Client: The target is a polyketide synthase from Mycobacterium, possibly a single domain of it: MKSYDEIEAMLAEQVADRTGTPANEVDRTRRFDKLGLDSADAVRLVGELEDFVGRPLSAALPYNYPTIEQLARCIANGDD

The starting antibody Fv, numbered sequentially along each chain, is: VH: QITLKESGPTLVKPTQTLTLTCTFSGFSLDELLTKVSWIRQPPGKALEWLASIFWADIKEYNPSLKSRLTVTKDTSKNQVVLTMTNMDPVDTATYYCARNRFGDDAYWGQGTLVTVSS VL: DIQMTQSPSSLSTSVGDRVTITCRASQDINNFLAWYQQKPGKAPKLLIYDADKLQSGVASRFSGSGSGTDFTFTISSLQPEDVATYFCQQIFNGTLTFGQGTKLEIK

Consultant: All structures and effects on binding here are computational predictions, not measurements.

Client: What happens with VH Phe54→Trp, VH Arg101→Val and VL Gly94→Thr together?

Consultant: Predicted affinity is lower than for the starting design, which remains the reference. Originally, VH Phe54 rests against target Ala60 and Tyr63, VH Arg101 forms a salt bridge with target Asp33, and VL Gly94 grazes target Asn64. Valine cannot keep that charge pair, but the variant has no reliable pose, and no single substitution can be blamed.

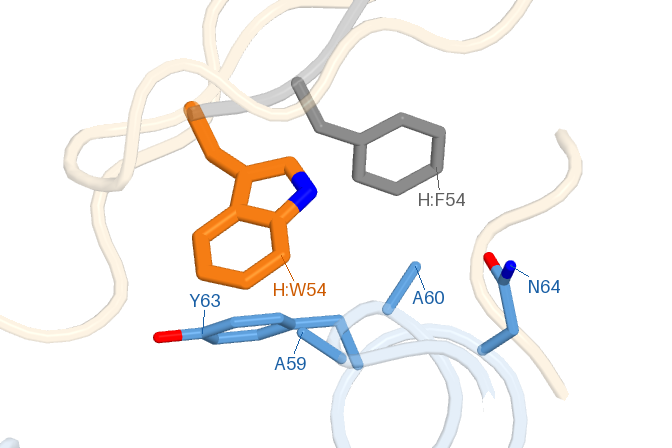
VH Phe54→Trp near target Ala60, Tyr63 and Asn64, with the old side chain gray, the new one orange and target residues blue. Here and below, any dashes link polar atoms that lie close in one sampled model; the text counts only contacts that most of the models share.

Client: And VH Leu33→Gly, VH Arg101→Leu and VL Asp50→Leu?

Consultant: Predicted affinity decreases. In the reference, VH Leu33 lies against target Asp33, Pro62 and Tyr63, while VH Arg101 and VL Asp50 pair with target Asp33 and Arg31, respectively. The new arrangement is uncertain, though giving up packing and complementary charges together is plausibly costly.

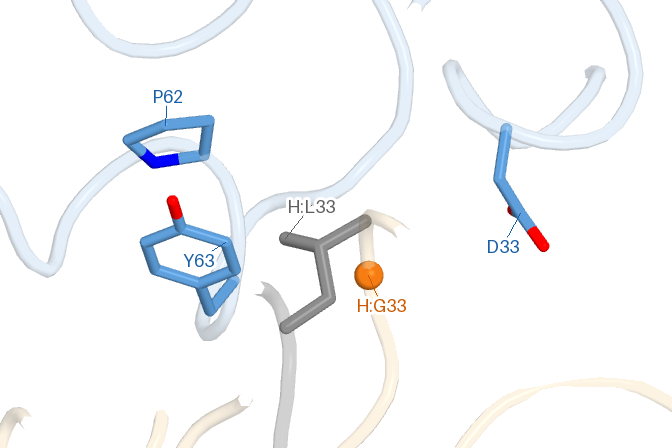
VH Leu33→Gly beside target Asp33, Pro62 and Tyr63.

Client: What about VH Asn100→Tyr, in CDR-H3?

Consultant: Predicted affinity is about the same, so the reference stands. A backbone hydrogen bond to target Tyr63 gives way to a glancing contact, suggesting that this bond contributes little.

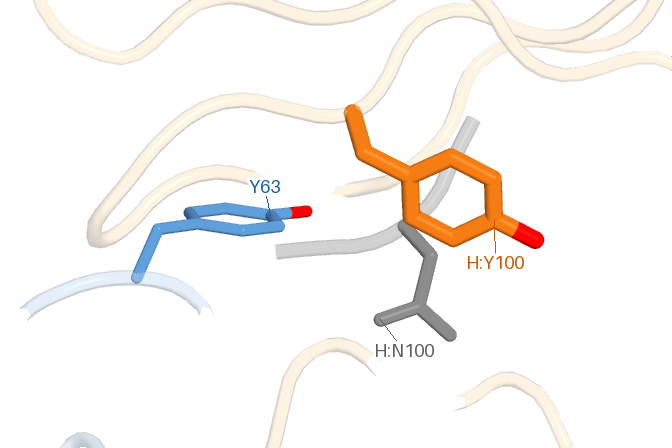
VH Asn100→Tyr beside target Tyr63.

Client: How does VH Lys35→Tyr fare?

Consultant: It lowers predicted affinity. This CDR-H1 lysine leans on target Tyr63. A rigid ring may not fit where the flexible chain does, but the variant cannot be placed with confidence.

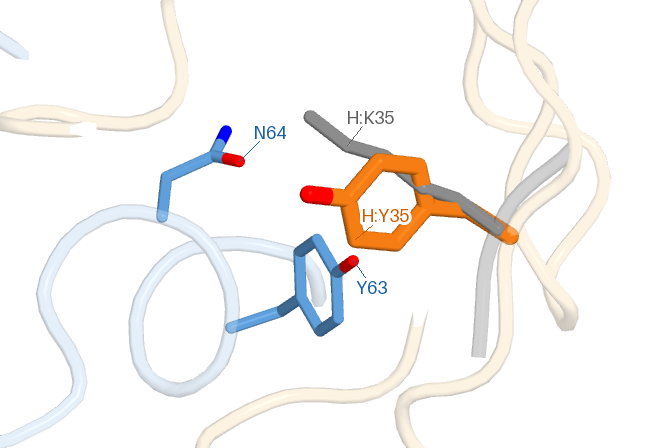
VH Lys35→Tyr, overlaid on the reference pose, near target Tyr63 and Asn64.

Client: And VH Asn100→Phe?

Consultant: Predicted affinity is essentially unchanged, and asparagine stays. Like tyrosine, phenylalanine loses the backbone hydrogen bond and only brushes target Tyr63, so a ring seems to find little to grip here.

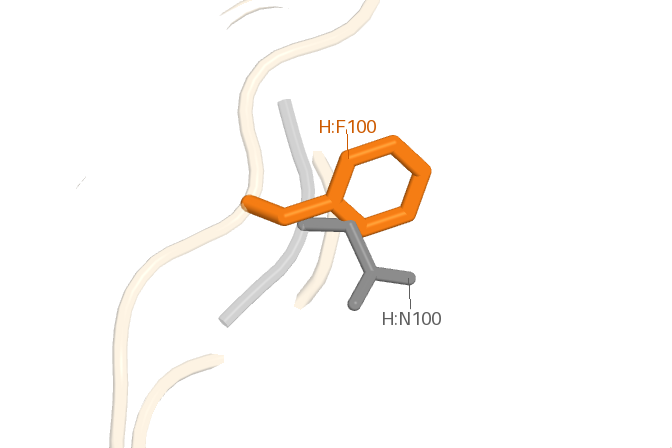
VH Asn100→Phe, with the reference binder overlaid on the new pose.

Client: What of VH Leu33→Ile, Lys35→Asp and Asp104→Asn?

Consultant: This variant has lower predicted affinity and no dependable pose. The substitutions alter VH Leu33 and Lys35, both in contact with target Tyr63, and remove the charge behind VH Asp104's salt bridge to target Arg31. Any of these could matter.

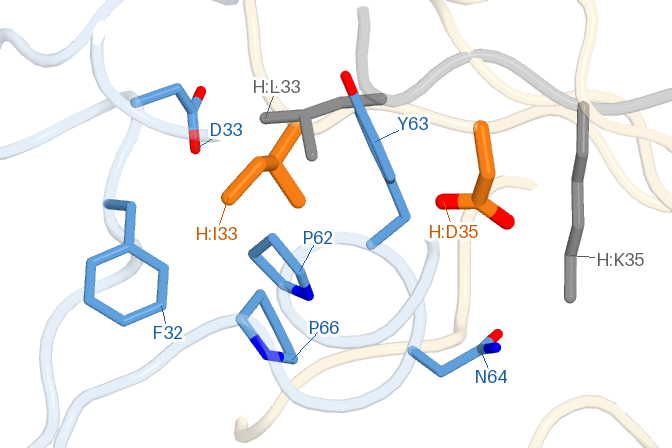
VH Leu33→Ile and Lys35→Asp near target Asp33, Pro62, Tyr63 and Asn64.

Client: What does VH Phe102→Ala do?

Consultant: Predicted affinity increases, and this variant becomes the reference. The CDR-H3 phenylalanine sits against target Arg31, Asp33 and Pro66. Alanine meets target Tyr63, and both it and VH Gly103 gain backbone hydrogen bonds to target Arg31. The smaller side chain probably lets the loop's backbone settle closer.

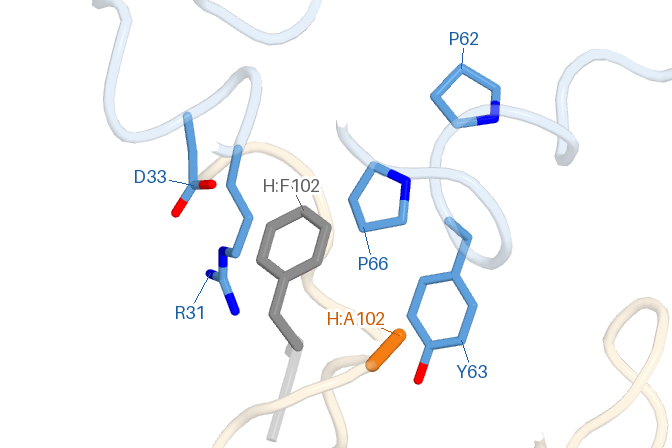
VH Phe102→Ala among target Arg31, Asp33, Tyr63 and Pro66.

Client: And VL Phe92→Arg, in CDR-L3?

Consultant: Predicted affinity is higher, so the substitution is carried forward. Phenylalanine only skims target Asn64 and Tyr65, whereas arginine reaches target Asp79 and hydrogen-bonds to its backbone. Elsewhere, VH Trp55 gains packing against target Pro62 and VL Ile91 a backbone hydrogen bond to target Asn64, while VH Gly103 loses its bond. The benefit may come from the interface resettling without the ring, rather than from arginine itself.

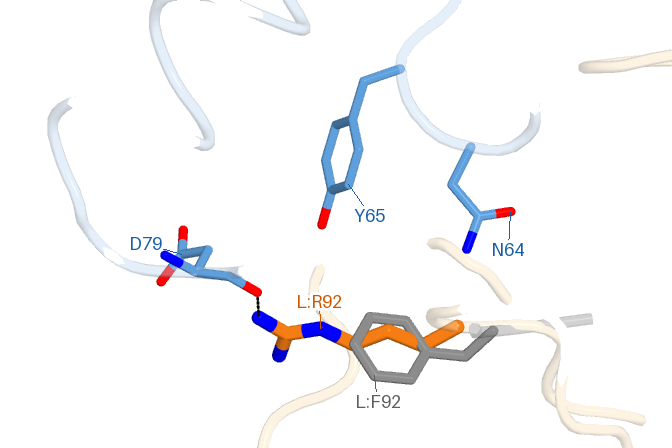
VL Phe92→Arg near target Asn64, Tyr65 and Asp79.

Client: How about VH Phe54→Ile?

Consultant: Predicted affinity decreases. At this CDR-H2 position, isoleucine keeps the contact with target Ala60 but not with Tyr63. VL Phe32 and Ile91 also lose interactions with target Asn64, and VL Arg92 loses its bond to target Asp79. Being hydrophobic is apparently not enough without the ring's reach.

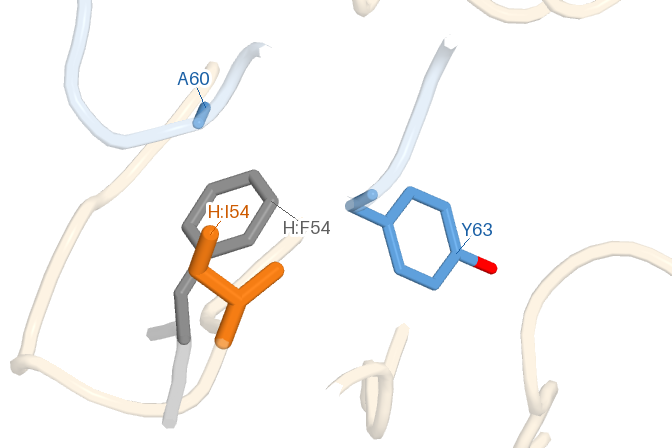
VH Phe54→Ile beside target Ala60 and Tyr63.

Client: What follows from VH Asn100→Met, Arg101→Leu and Ala102→Met?

Consultant: Predicted affinity is lower, and the pose shifts. VH position 100 loses its faint contact with target Tyr63. VH Leu101 avoids arginine's like-charge proximity to target Arg31 but forfeits the salt bridge to target Asp33. VH Met102 lies against target Tyr65, without alanine's backbone bond to target Arg31. VH Lys35 moves from target Tyr63 to Asn64, and CDR-H1 contacts with target Ser39 and Ala42 disappear. The individual effects cannot be separated.

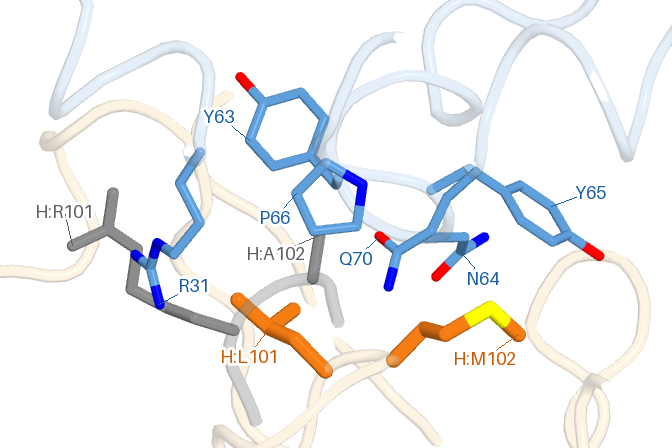
VH Ala102→Met and Arg101→Leu near target Arg31, Tyr63 and Tyr65, with the reference binder overlaid on the new pose.

Client: And VH Phe54→Glu?

Consultant: That lowers predicted affinity. Glutamate scarcely reaches target Ala60 and Tyr63, where phenylalanine fits closely. VH Gly103 regains its bond to target Arg31, but VH Trp55 loses its packing against target Pro62, and VL Ile91 its bond to target Asn64. Taken with the isoleucine result, this suggests the patch prefers a phenyl ring.

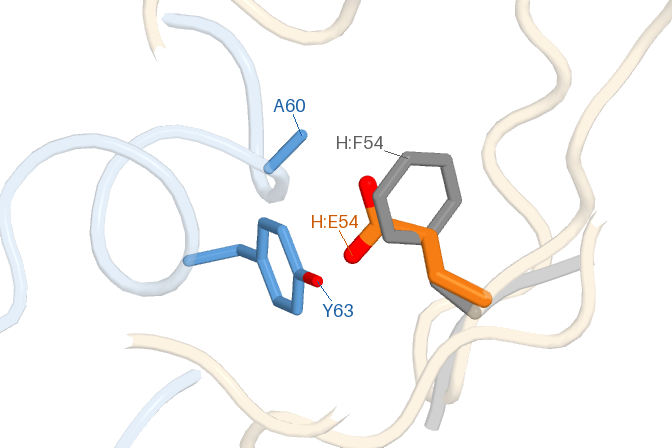
VH Phe54→Glu beside target Ala60 and Tyr63.

Client: What about VL Ile91→His, Asn93→His and Gly94→Ser?

Consultant: Predicted affinity is much higher, making this the reference. VL His91 keeps the backbone hydrogen bond to target Asn64 and adds one through its side chain, which isoleucine cannot do. VL His93, like the asparagine before it, makes only slight contacts around target Asn64, Asp79 and Asp80. VL Ser94 brushes target Ala60 as well as Asn64. A polar partner for the Asn64 amide is a plausible explanation, but the credit belongs to the three substitutions together.

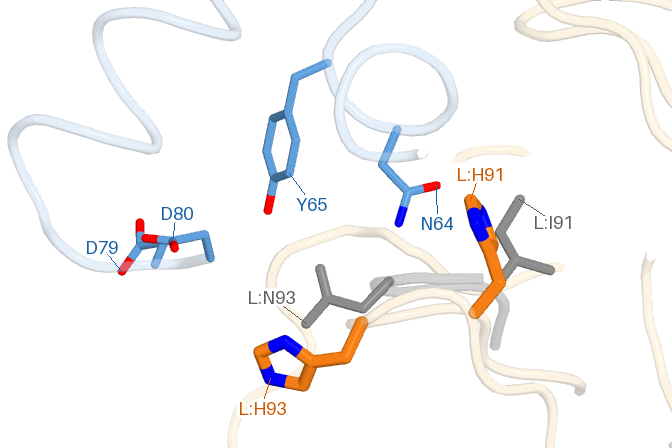
VL Asn93→His and Ile91→His near target Asn64, Tyr65, Asp79 and Asp80.

Client: How does VH Leu33→Tyr fare?

Consultant: Predicted affinity decreases sharply. Leucine nestles among target Arg31, Asp33, Pro62 and Pro66. Tyrosine may be too large for that space, although there is no trustworthy pose to confirm it.

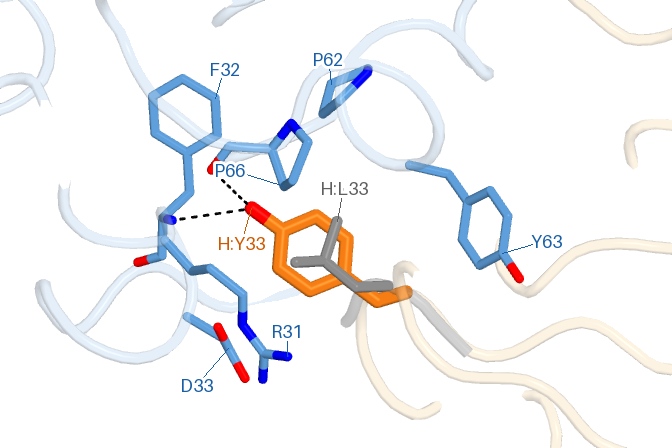
VH Leu33→Tyr among target Arg31, Asp33, Pro62 and Pro66.

Client: And VL Arg92→Ala?

Consultant: Predicted affinity holds roughly level, and the reference keeps arginine. Alanine loses the hydrogen bond to target Asp79 and merely grazes target Asn64. That bond therefore looks dispensable, at least in this version of CDR-L3.

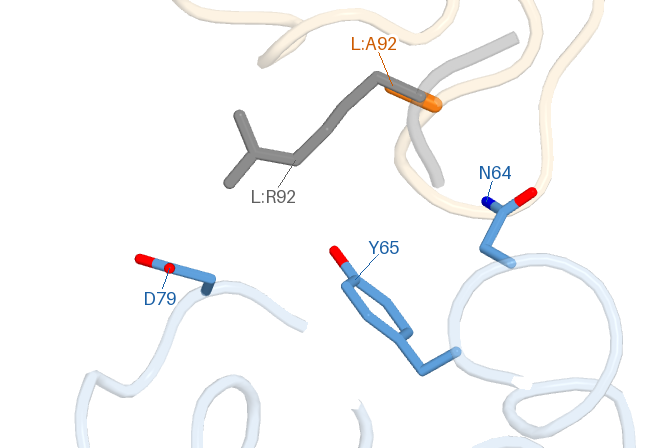
VL Arg92→Ala near target Asn64, Tyr65 and Asp79.

Client: What happens with VH Ala102→Tyr, VH Gly103→Trp and VL His91→Ile?

Consultant: Predicted affinity is far lower, and the binding geometry is unresolved. In the reference, VH Ala102 contacts target Arg31 and Tyr63, VH Gly103 has no consistent contact, and VL His91 bonds to target Asn64. Bulky rings may crowd CDR-H3, while isoleucine cannot supply histidine's side-chain hydrogen bond. Either or both could contribute.

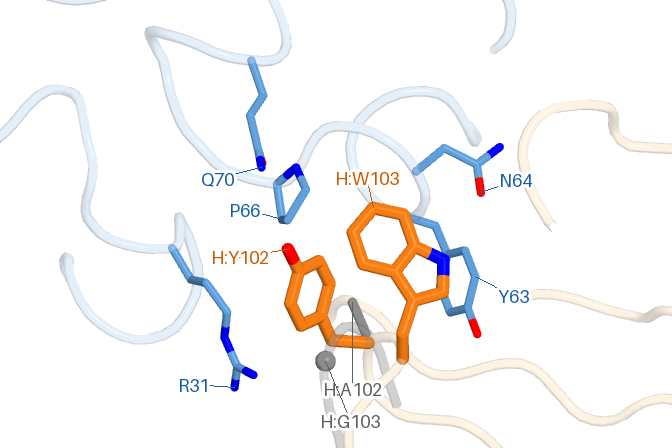
VH Ala102→Tyr and Gly103→Trp near target Arg31, Tyr63, Asn64 and Pro66.

Client: Which design ranks highest overall?

Consultant: The one carrying VH Phe102→Ala with VL Ile91→His, Phe92→Arg, Asn93→His and Gly94→Ser. Its predicted affinity is far higher than the starting design's, and its interface is modelled with confidence. Its sequence is: VH: QITLKESGPTLVKPTQTLTLTCTFSGFSLDELLTKVSWIRQPPGKALEWLASIFWADIKEYNPSLKSRLTVTKDTSKNQVVLTMTNMDPVDTATYYCARNRAGDDAYWGQGTLVTVSS VL: DIQMTQSPSSLSTSVGDRVTITCRASQDINNFLAWYQQKPGKAPKLLIYDADKLQSGVASRFSGSGSGTDFTFTISSLQPEDVATYFCQQHRHSTLTFGQGTKLEIK

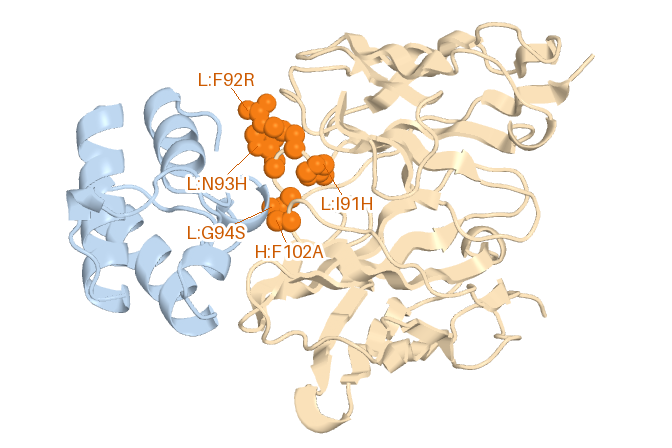
The whole final complex, with the target pale blue, the binder pale orange and side chains that differ from the start as orange spheres.

Client: So what does this target want from a binder?

Consultant: The predictions favor close packing around target Pro62 and Tyr63, supplied by a medium-sized aliphatic Leu33, a flexible Lys35 and aromatic Phe54 and Trp55, all in VH. They favor a small residue at VH 102, with a backbone bond to target Arg31. A positive VH Arg101 opposite target Asp33 and a hydrogen-bonding VL His91 opposite target Asn64 also appear useful, though that evidence comes from combined substitutions. VH 100 tolerates aromatic rings, and VL 92 accepts arginine or alanine. The predictions argue against tyrosine at VH 33 or 35, isoleucine or glutamate at VH 54, and bulk at VH 102.